Client: The target is a DUF309 domain-containing protein from Bacillaceae.

Target sequence: MYPTAYLDYLIYFHVERDYFECHEVLEEYWKEHDPKNRSSHWVGLIQVAVGLYHHRRGNINGASRMYDKAINILKKNKDALSKLGINGSELEKRLLAQKKIAATSNHTFVDIDLPVEKEEVFQACQKRCEQLGVNWKFHHDIHEDIIHKHTRRDRSDIILERTRKLALRNKQNPK

Starting binder sequence: MWERIRRFIANNPEARRLAERLERAGVDVEDALYAAAMIPSDRLSDLSMEMLLAWAGNDPEARRDLRRLIALFYRYLNQ

A model of the two together, with the target as the first chain:
């Protein structure tokens, strides 16, 4: 049985690409259950999302800092990650690659997937998505091909939300 | 919220000086303060503050300035 906050984090991360909400939902869980442990795998997963959040917004120095913090915590917590169905060595590799991309002159951002390798995590996420009325099926199909590659998911809902947020910003105070 | 942020910076001389220093250091001050506004001050944790201070990257002076600016901003929002 996985914490609901962890399943919601995975859904915000992969379906919504809403890294700010990833941080919010898992930090609230951490504060309720493990607030003294600043070296917890929960903190590491929060910092992954915060790194991606800053990277996508173009804050490269902040993104790099957060990726470094996440890597340092997560490599010391590979057993806890494995219990959550996450391949810690592959996650470290993906974060190092993101850090390299952030350092390029283009500051290019590409979403990444977490390396979730347990079928029961996918099934729990799918059940949770059904309760929330969102579609996890694109990630399930990707999971059947996961041994082969990382594939982009449909980003229509995320693009609509970003377009809404950008339109609100431009209406109030264009940046 | 953007209007409130601009008013805060315009009407607080210390906030203006901090914002000017932070912008010279490459910090997007308005974006950082908008993110701070999305987190109620009574829910702020060390992780929340680190997430916000990431706008200042690894620059210790910018991080110190940004922490102070965020504290002034929360005080303004709570008035």
């Amino acid at each position: 049985m996985y914490p609901t906050a962890y399943l919601d984090y995975l859904i915000y991360f992969h379906v919504e690409r809403d890294y700010f909400e990833c941080h919010e939902v898992l930090e609230e869980y951490w504060k309720e259950h493990d607030p003294k442990n600043r070296s917890s795998h929960w903190v590491g997963l929060i910092q992954v999302a915060v790194g991606l959040y800053h990277h996508r917004r173009g804050n490269i120095n902040g993104a790099s800092r957060m990726y470094d913090k996440a890597i340092n915590i997560l490599k010391k917590n590979k057993d806890a990650l494995s219990k959550l169905g996450i391949n810690g060595s592959e996650l470290e590799k993906r974060l190092l690659a993101q850090k390299k991309i952030a350092a390029t002159s283009n500051h290019t951002f590409v979403d990444i997937d977490l390396p979730v390798e347990k079928e029961e995590v996918f099934q729990a996420c799918q059940k949770r998505c059904e309760q929330l009325g969102v579609n996890w099926k694109f990630h399930h199909d990707i999971h059947e091909d996961i041994i082969h590659k990382h594939t982009r998911r449909d980003r229509s809902d995320i693009i609509l939300e970003r377009t809404r947020k950008l339109a609100l910003r431009n209406k109030q105070n264009p940046k | 919220m953007w209007e409130r942020i601009r008013r805060f910076i315009a009407n607080n001389p210390e906030a203006r000086r901090l914002a000017e220093r932070l912008e010279r250091a490459g910090v997007d001050v308005e974006d950082a303060l908008y993110a701070a506004a999305m987190i109620p001050s009574d829910r702020l944790s060390d992780l929340s503050m680190e997430m916000l201070l990431a706008w200042a990257g690894n620059d210790p002076e910018a991080r110190r300035d940004l922490r102070r600016l965020i504290a002034l901003f929360y005080r303004y929002l709570n008035q």

Consultant: All the structures and outcomes we discuss are computed predictions, plausible but not checked by measurement.

Client: What does M38->V + S45->K + L47->R do to the binder?

Consultant: Computed binding goes down sharply, and the mutant has no reliable placement on the target. In the parent, M38 rests on target F20, S45 hydrogen-bonds to target E27, and L47, in helix 4, nestles among target E27, W30, V43 and I46. A charged arginine probably suits that largely nonpolar pocket poorly, though any of the substitutions could contribute. The starting design remains the parent.

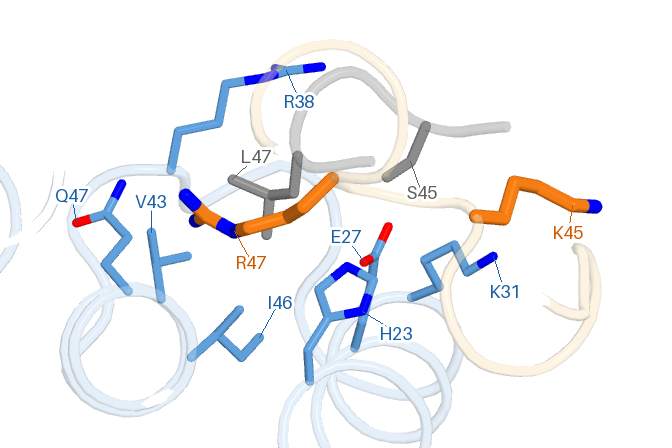
L47->R and S45->K are overlaid on the parent's pose near target E27, K31, V43 and I46, with old side chains gray, new ones orange and target residues blue. The close-ups each come from a single predicted structure, whose polar contacts are dashed; some don't hold up in repeat predictions, and the text doesn't count them.

Client: How about E23->R + W55->Y?

Consultant: Predicted affinity increases greatly, and this mutant becomes the parent. In helix 4, tyrosine keeps the tryptophan's packing against target Y53 and H54 and adds a hydrogen bond to Y53. Binder M51 also gains contact with target H23. Binder position 23, in helix 2, has no lasting contact either way, so the tyrosine is the likelier cause, although it is not tested alone.

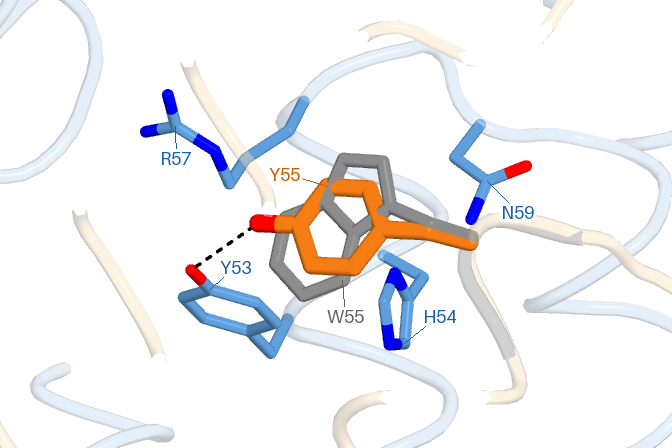
W55->Y is shown in the new pose beside target Y53, H54, R57 and N59.

Client: What happens with N12->D + A35->S + Y55->W?

Consultant: It scores far below the parent. The binder shifts, and S35 in helix 3 hydrogen-bonds to target Y53, which alanine only grazes. However, binder W55 loses both the bond and the packing with Y53, lying against target H54, R57 and N59. Binder loop position 12 stays out of contact. The serine's new bond apparently cannot make up for the rearrangement.

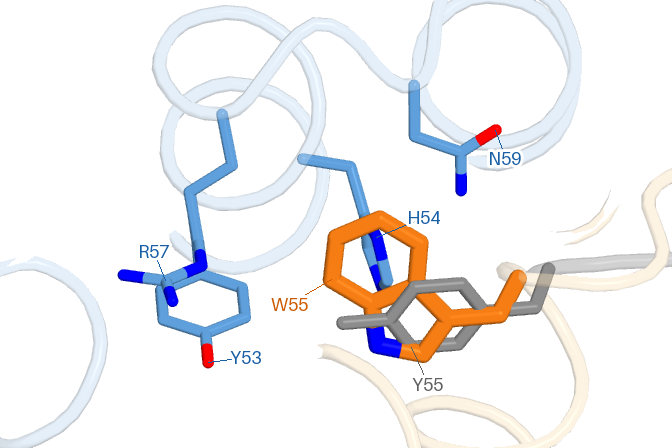
Y55->W appears with target Y53, H54, R57 and N59.

Client: And S48->Y + A54->N?

Consultant: Predicted binding is greatly reduced, with no dependable bound arrangement. Both parent residues are small and sit in helix 4. S48 hydrogen-bonds to target E27, while A54 fits against target H54, G62 and M66 and has a backbone hydrogen bond with N59. Larger side chains at either position may prevent the helix from approaching so closely.

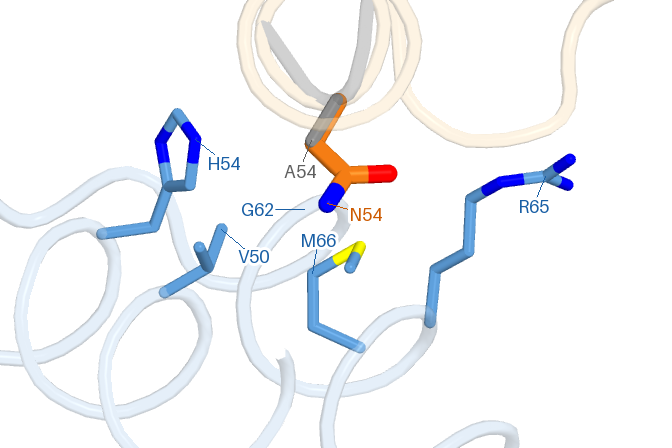
A54->N is overlaid on the parent's pose among target H54, G62, R65 and M66.

Client: What does I70->L do alone?

Consultant: Computed binding goes up, so L70 is carried forward. Neither side chain at this helix 5 position contacts the target consistently. Elsewhere, binder N58 gains packing against target R65, and binder R43 approaches the similarly charged target R169. Leucine might adjust the binder's internal packing, but the contacts offer no clear explanation.

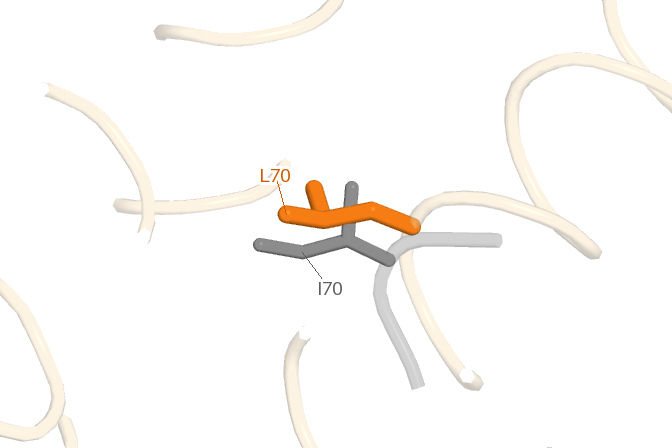
I70->L is shown with no target residue close enough to draw.

Client: How does L47->H + E50->M fare?

Consultant: Predicted affinity decreases steeply, and the binder cannot be placed with confidence. The parent's L47 occupies the pocket around target W30, V43 and I46, while its E50 forms a salt bridge with target R65 and lies against M66 and K69. Histidine is more polar than leucine, and methionine cannot form that bridge, so either could unseat helix 4.

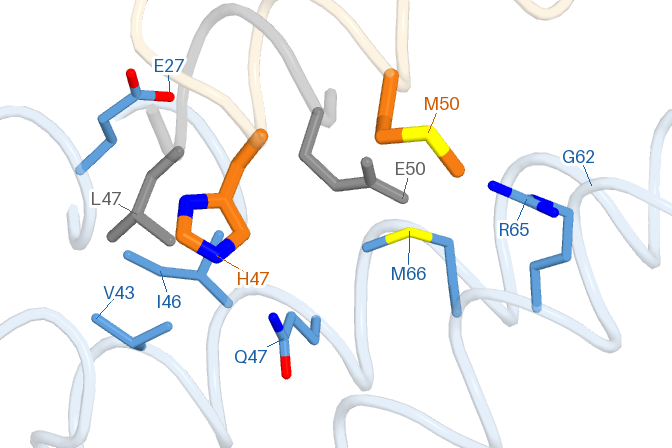
L47->H and E50->M appear with target E27, V43, I46, R65 and M66.

Client: What about I5->V?

Consultant: Predicted binding is essentially unchanged, and the parent keeps I5. This helix 1 position has no persistent target contact with either residue. A salt bridge appears between binder R43 and target E24, without evident benefit.

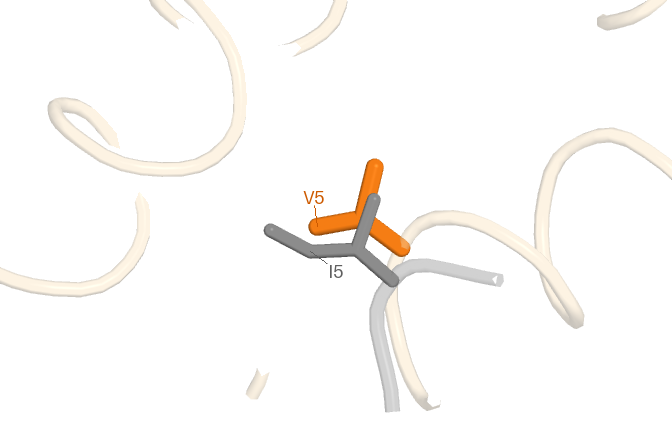
I5->V is shown without any target residue nearby.

Client: What comes of A35->M + M38->N + R63->Y?

Consultant: This mutant scores far below the parent. In helix 3, M35 presses against target Y53 and H150, where alanine only brushes F20 and Y53. Binder N38 trades methionine's packing on target F20 and R162 for contact with H150, including a hydrogen bond to its backbone. In helix 5, Y63 replaces a like-charge encounter with target R65 by packing. But the binder moves, its I39 leaves target F20, and its E50 loses the bridge to target R65. Those losses plausibly outweigh the new contacts.

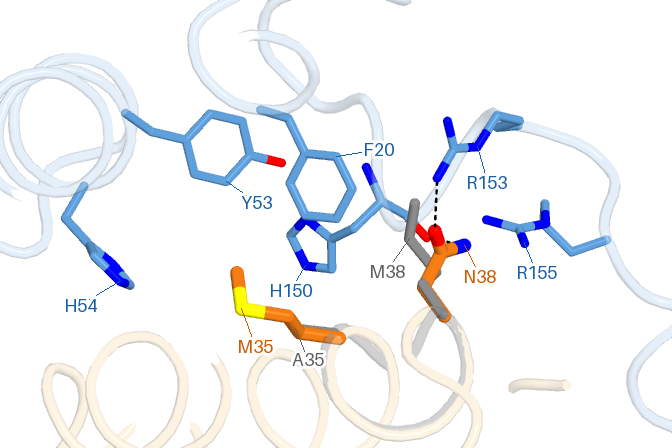
M38->N and A35->M are shown in the new pose with target F20, Y53 and H150.

Client: And P60->E?

Consultant: Computed binding stays about level, so P60 remains. The proline, in helix 5, has no regular target contact, and glutamate only skims target R65. The charges are complementary, but the encounter is probably too marginal to matter.

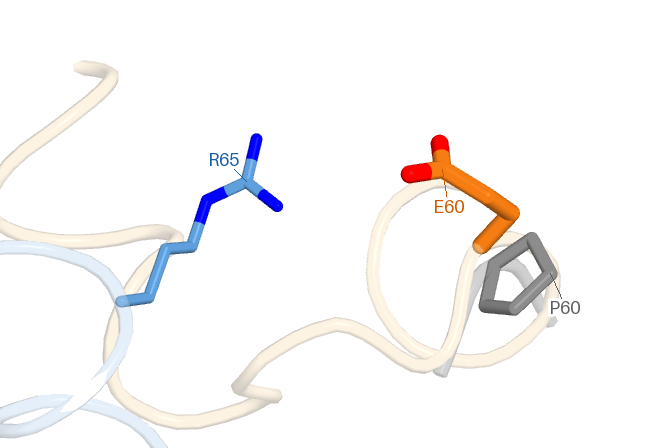
P60->E appears beside target R65.

Client: What is the effect of Y34->M + A37->D?

Consultant: There is a large decrease in predicted affinity. In helix 3, Y34 leans on target I158, a contact methionine does not keep. Binder A37 has no stable contact, and aspartate scarcely reaches target N173. The pose also shifts. Lost aromatic packing or a poorly partnered charge could be responsible.

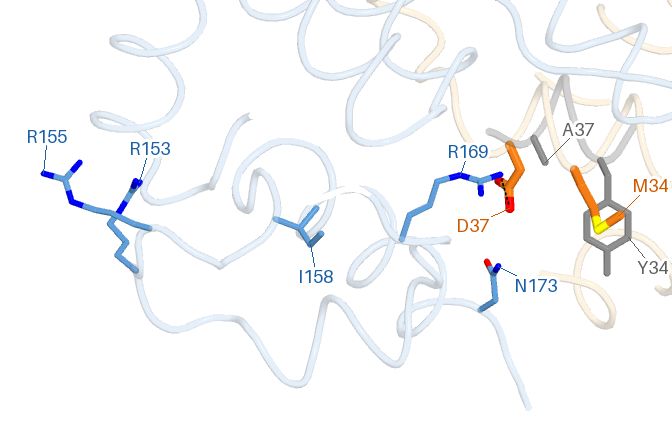
Y34->M and A37->D appear with target R155, I158, R169 and N173.

Client: How does D31->E + D46->Q + L47->I compare?

Consultant: Computed binding goes down a long way, despite the similar side chains. Binder E31, in helix 3, retains the salt bridge to target R57. In helix 4, Q46 hydrogen-bonds and packs with target R38 but gives up aspartate's salt bridge, and I47 keeps target E27, W30 and V43 but misses I46. Charge pairing and exact pocket fit may both matter, though their effects cannot be separated here.

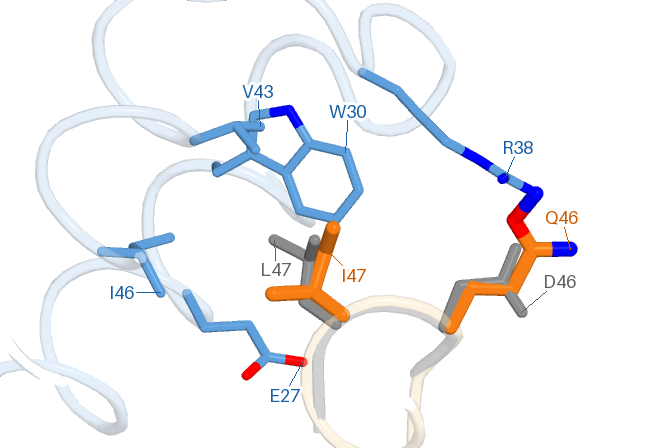
L47->I and D46->Q appear with target E27, W30, R38, V43 and I46.

Client: What about S45->R + Y55->W?

Consultant: Predicted binding is severely reduced, and no convincing pose emerges. The parent's loop residue S45 hydrogen-bonds to target E27 and touches target K31, so arginine might crowd the site or repel that lysine. Tryptophan also removes the hydroxyl of binder Y55, the likely source of its hydrogen bond to target Y53.

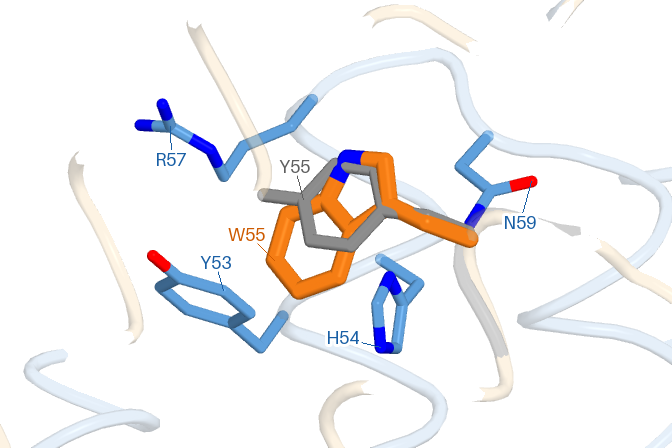
Y55->W is drawn near target Y53, H54, R57 and N59.

Client: What does M38->R + I39->M + M51->F give?

Consultant: It scores above the parent and takes its place. Binder R38 and the adjoining loop residue M39 both preserve packing on target F20, though position 38 no longer touches target R162. In helix 4, F51 keeps methionine's neighbors, target F20, H23, V50 and Y53, and the backbone hydrogen bond with H54. The pose shifts, and binder S48 loses its backbone bond with target E27. A rigid ring may fill this aromatic-rich site better, but no mutant isolates it.

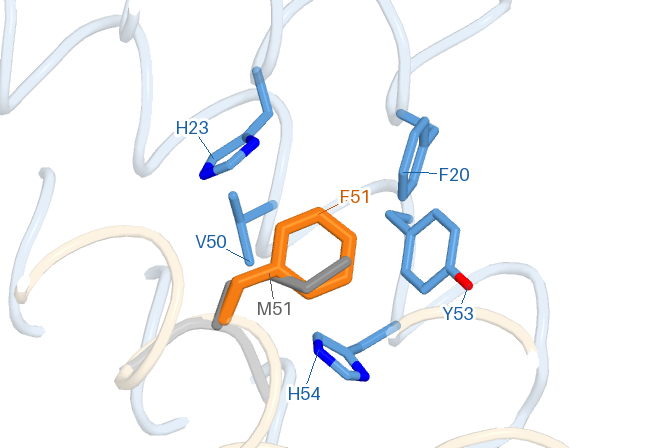
M51->F appears among target F20, H23, V50, Y53 and H54.

Client: And D31->N + R63->F?

Consultant: Predicted affinity decreases greatly. Neutral N31 loses the salt bridge to target R57 and sits against target T151, while F63 makes no sustained contact. The binder shifts, its E50 loses the bridge to target R65, and its A54 leaves target G62 and M66. Any relief from removing binder R63's positive charge near target R65 seems too small to compensate.

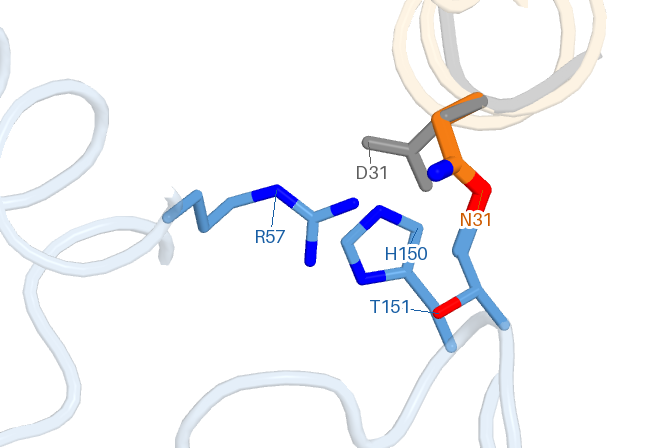
D31->N is shown in the new pose with target R57, H150 and T151.

Client: How does A36->F + N58->D + P60->E do?

Consultant: It scores about the same as the parent and is not adopted. Binder loop residue 58 exchanges a hydrogen bond and packing with target R65 for a salt bridge, and binder R38 gains a bridge to target E21. Binder positions 36 and 60 have no steady contacts before or after. Exposed charge pairs often add little because water competes for them, which may apply here.

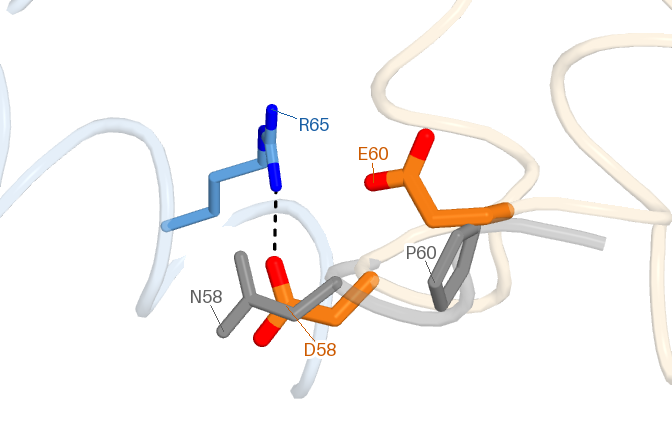
N58->D and P60->E appear near target R65.

Client: What happens with R38->M + Y55->W?

Consultant: Computed binding goes down. Either residue at binder position 38 lies against target F20. Binder W55 still packs with target Y53 and H54 but lacks tyrosine's hydrogen bond to Y53. That loss is a reasonable suspect, since every mutant restoring tryptophan scores below its parent, although each carries other substitutions too.

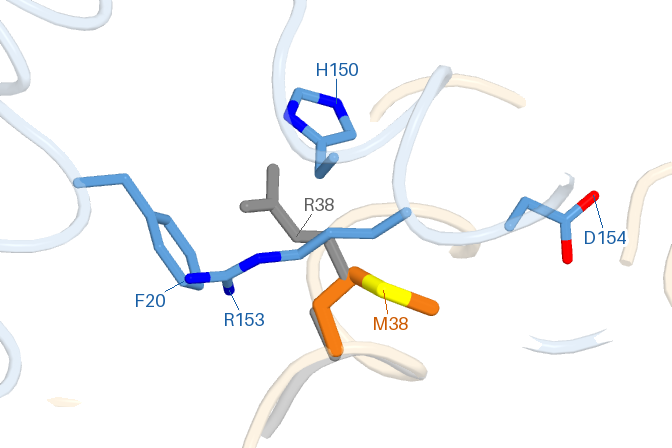
R38->M is shown in the new pose with target F20, H150, R153 and D154.

Client: What about D31->E + E50->I + R63->P?

Consultant: Predicted binding is sharply reduced, leaving no trustworthy pose. In the parent, D31 pairs with target R57, E50 pairs with target R65, and R63 lies near that same R65. Isoleucine cannot form a salt bridge, and proline may distort helix 5. Glutamate at binder position 31 keeps its bridge in an earlier mutant, but that one also fares badly, so it remains a possible contributor.

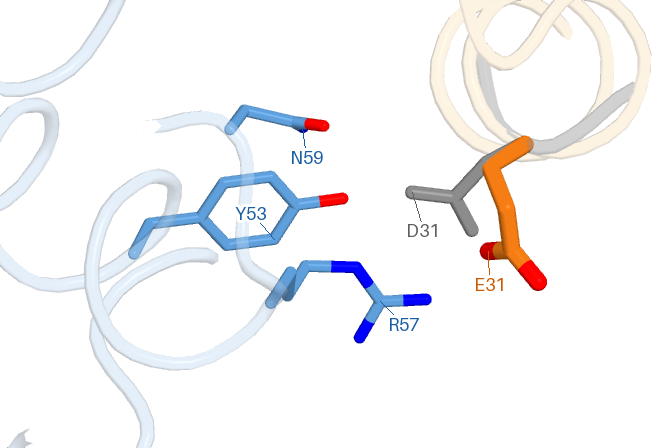
D31->E is overlaid on the parent's pose near target Y53, R57 and N59.

Client: Which design comes out best overall?

Consultant: The one carrying E23->R + M38->R + I39->M + M51->F + W55->Y + I70->L. It scores far above the starting design, and its interface is predicted with confidence.

Final binder sequence: MWERIRRFIANNPEARRLAERLRRAGVDVEDALYAAARMPSDRLSDLSMEFLLAYAGNDPEARRDLRRLLALFYRYLNQ

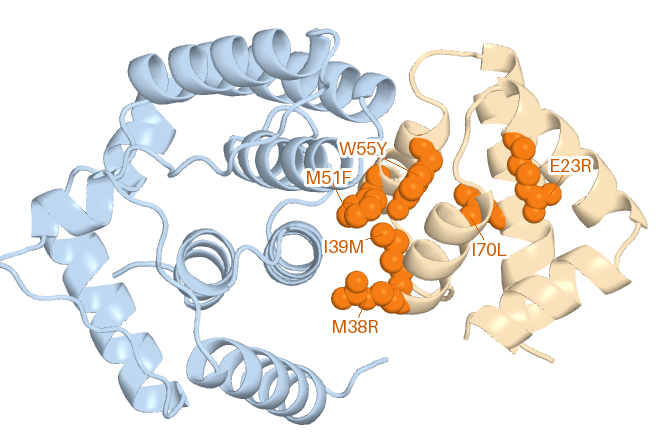
The whole final complex is shown with the target pale blue, the binder pale orange and side chains that differ from the start as orange spheres.

Client: So what does this target want from a binder?

Consultant: The predictions favor a closely fitted helix 4. That means leucine at 47 for the pocket of target W30, V43 and I46; a large nonpolar residue at 51, phenylalanine in the best design, against target F20, H23, V50 and Y53; a small alanine at 54 beside target G62 and M66; and tyrosine at 55 to pack and hydrogen-bond with target Y53. Binder positions 38 and 39 supply further packing on target F20, here through long side chains.

Around this core, they favor acidic binder residues facing target arginines: D31 with R57, D46 with R38, and E50 with R65. Small serines at binder positions 45 and 48 hydrogen-bond to target E27.

They argue against polar or charged residues at binder position 47, extra bulk at 45, 48 or 54, tryptophan at 55, and neutralizing those acids. Further charge pairs at the edge bring no clear predicted gain. Most of these preferences come from combined substitutions, so the overall pattern is firmer than the case for any single residue.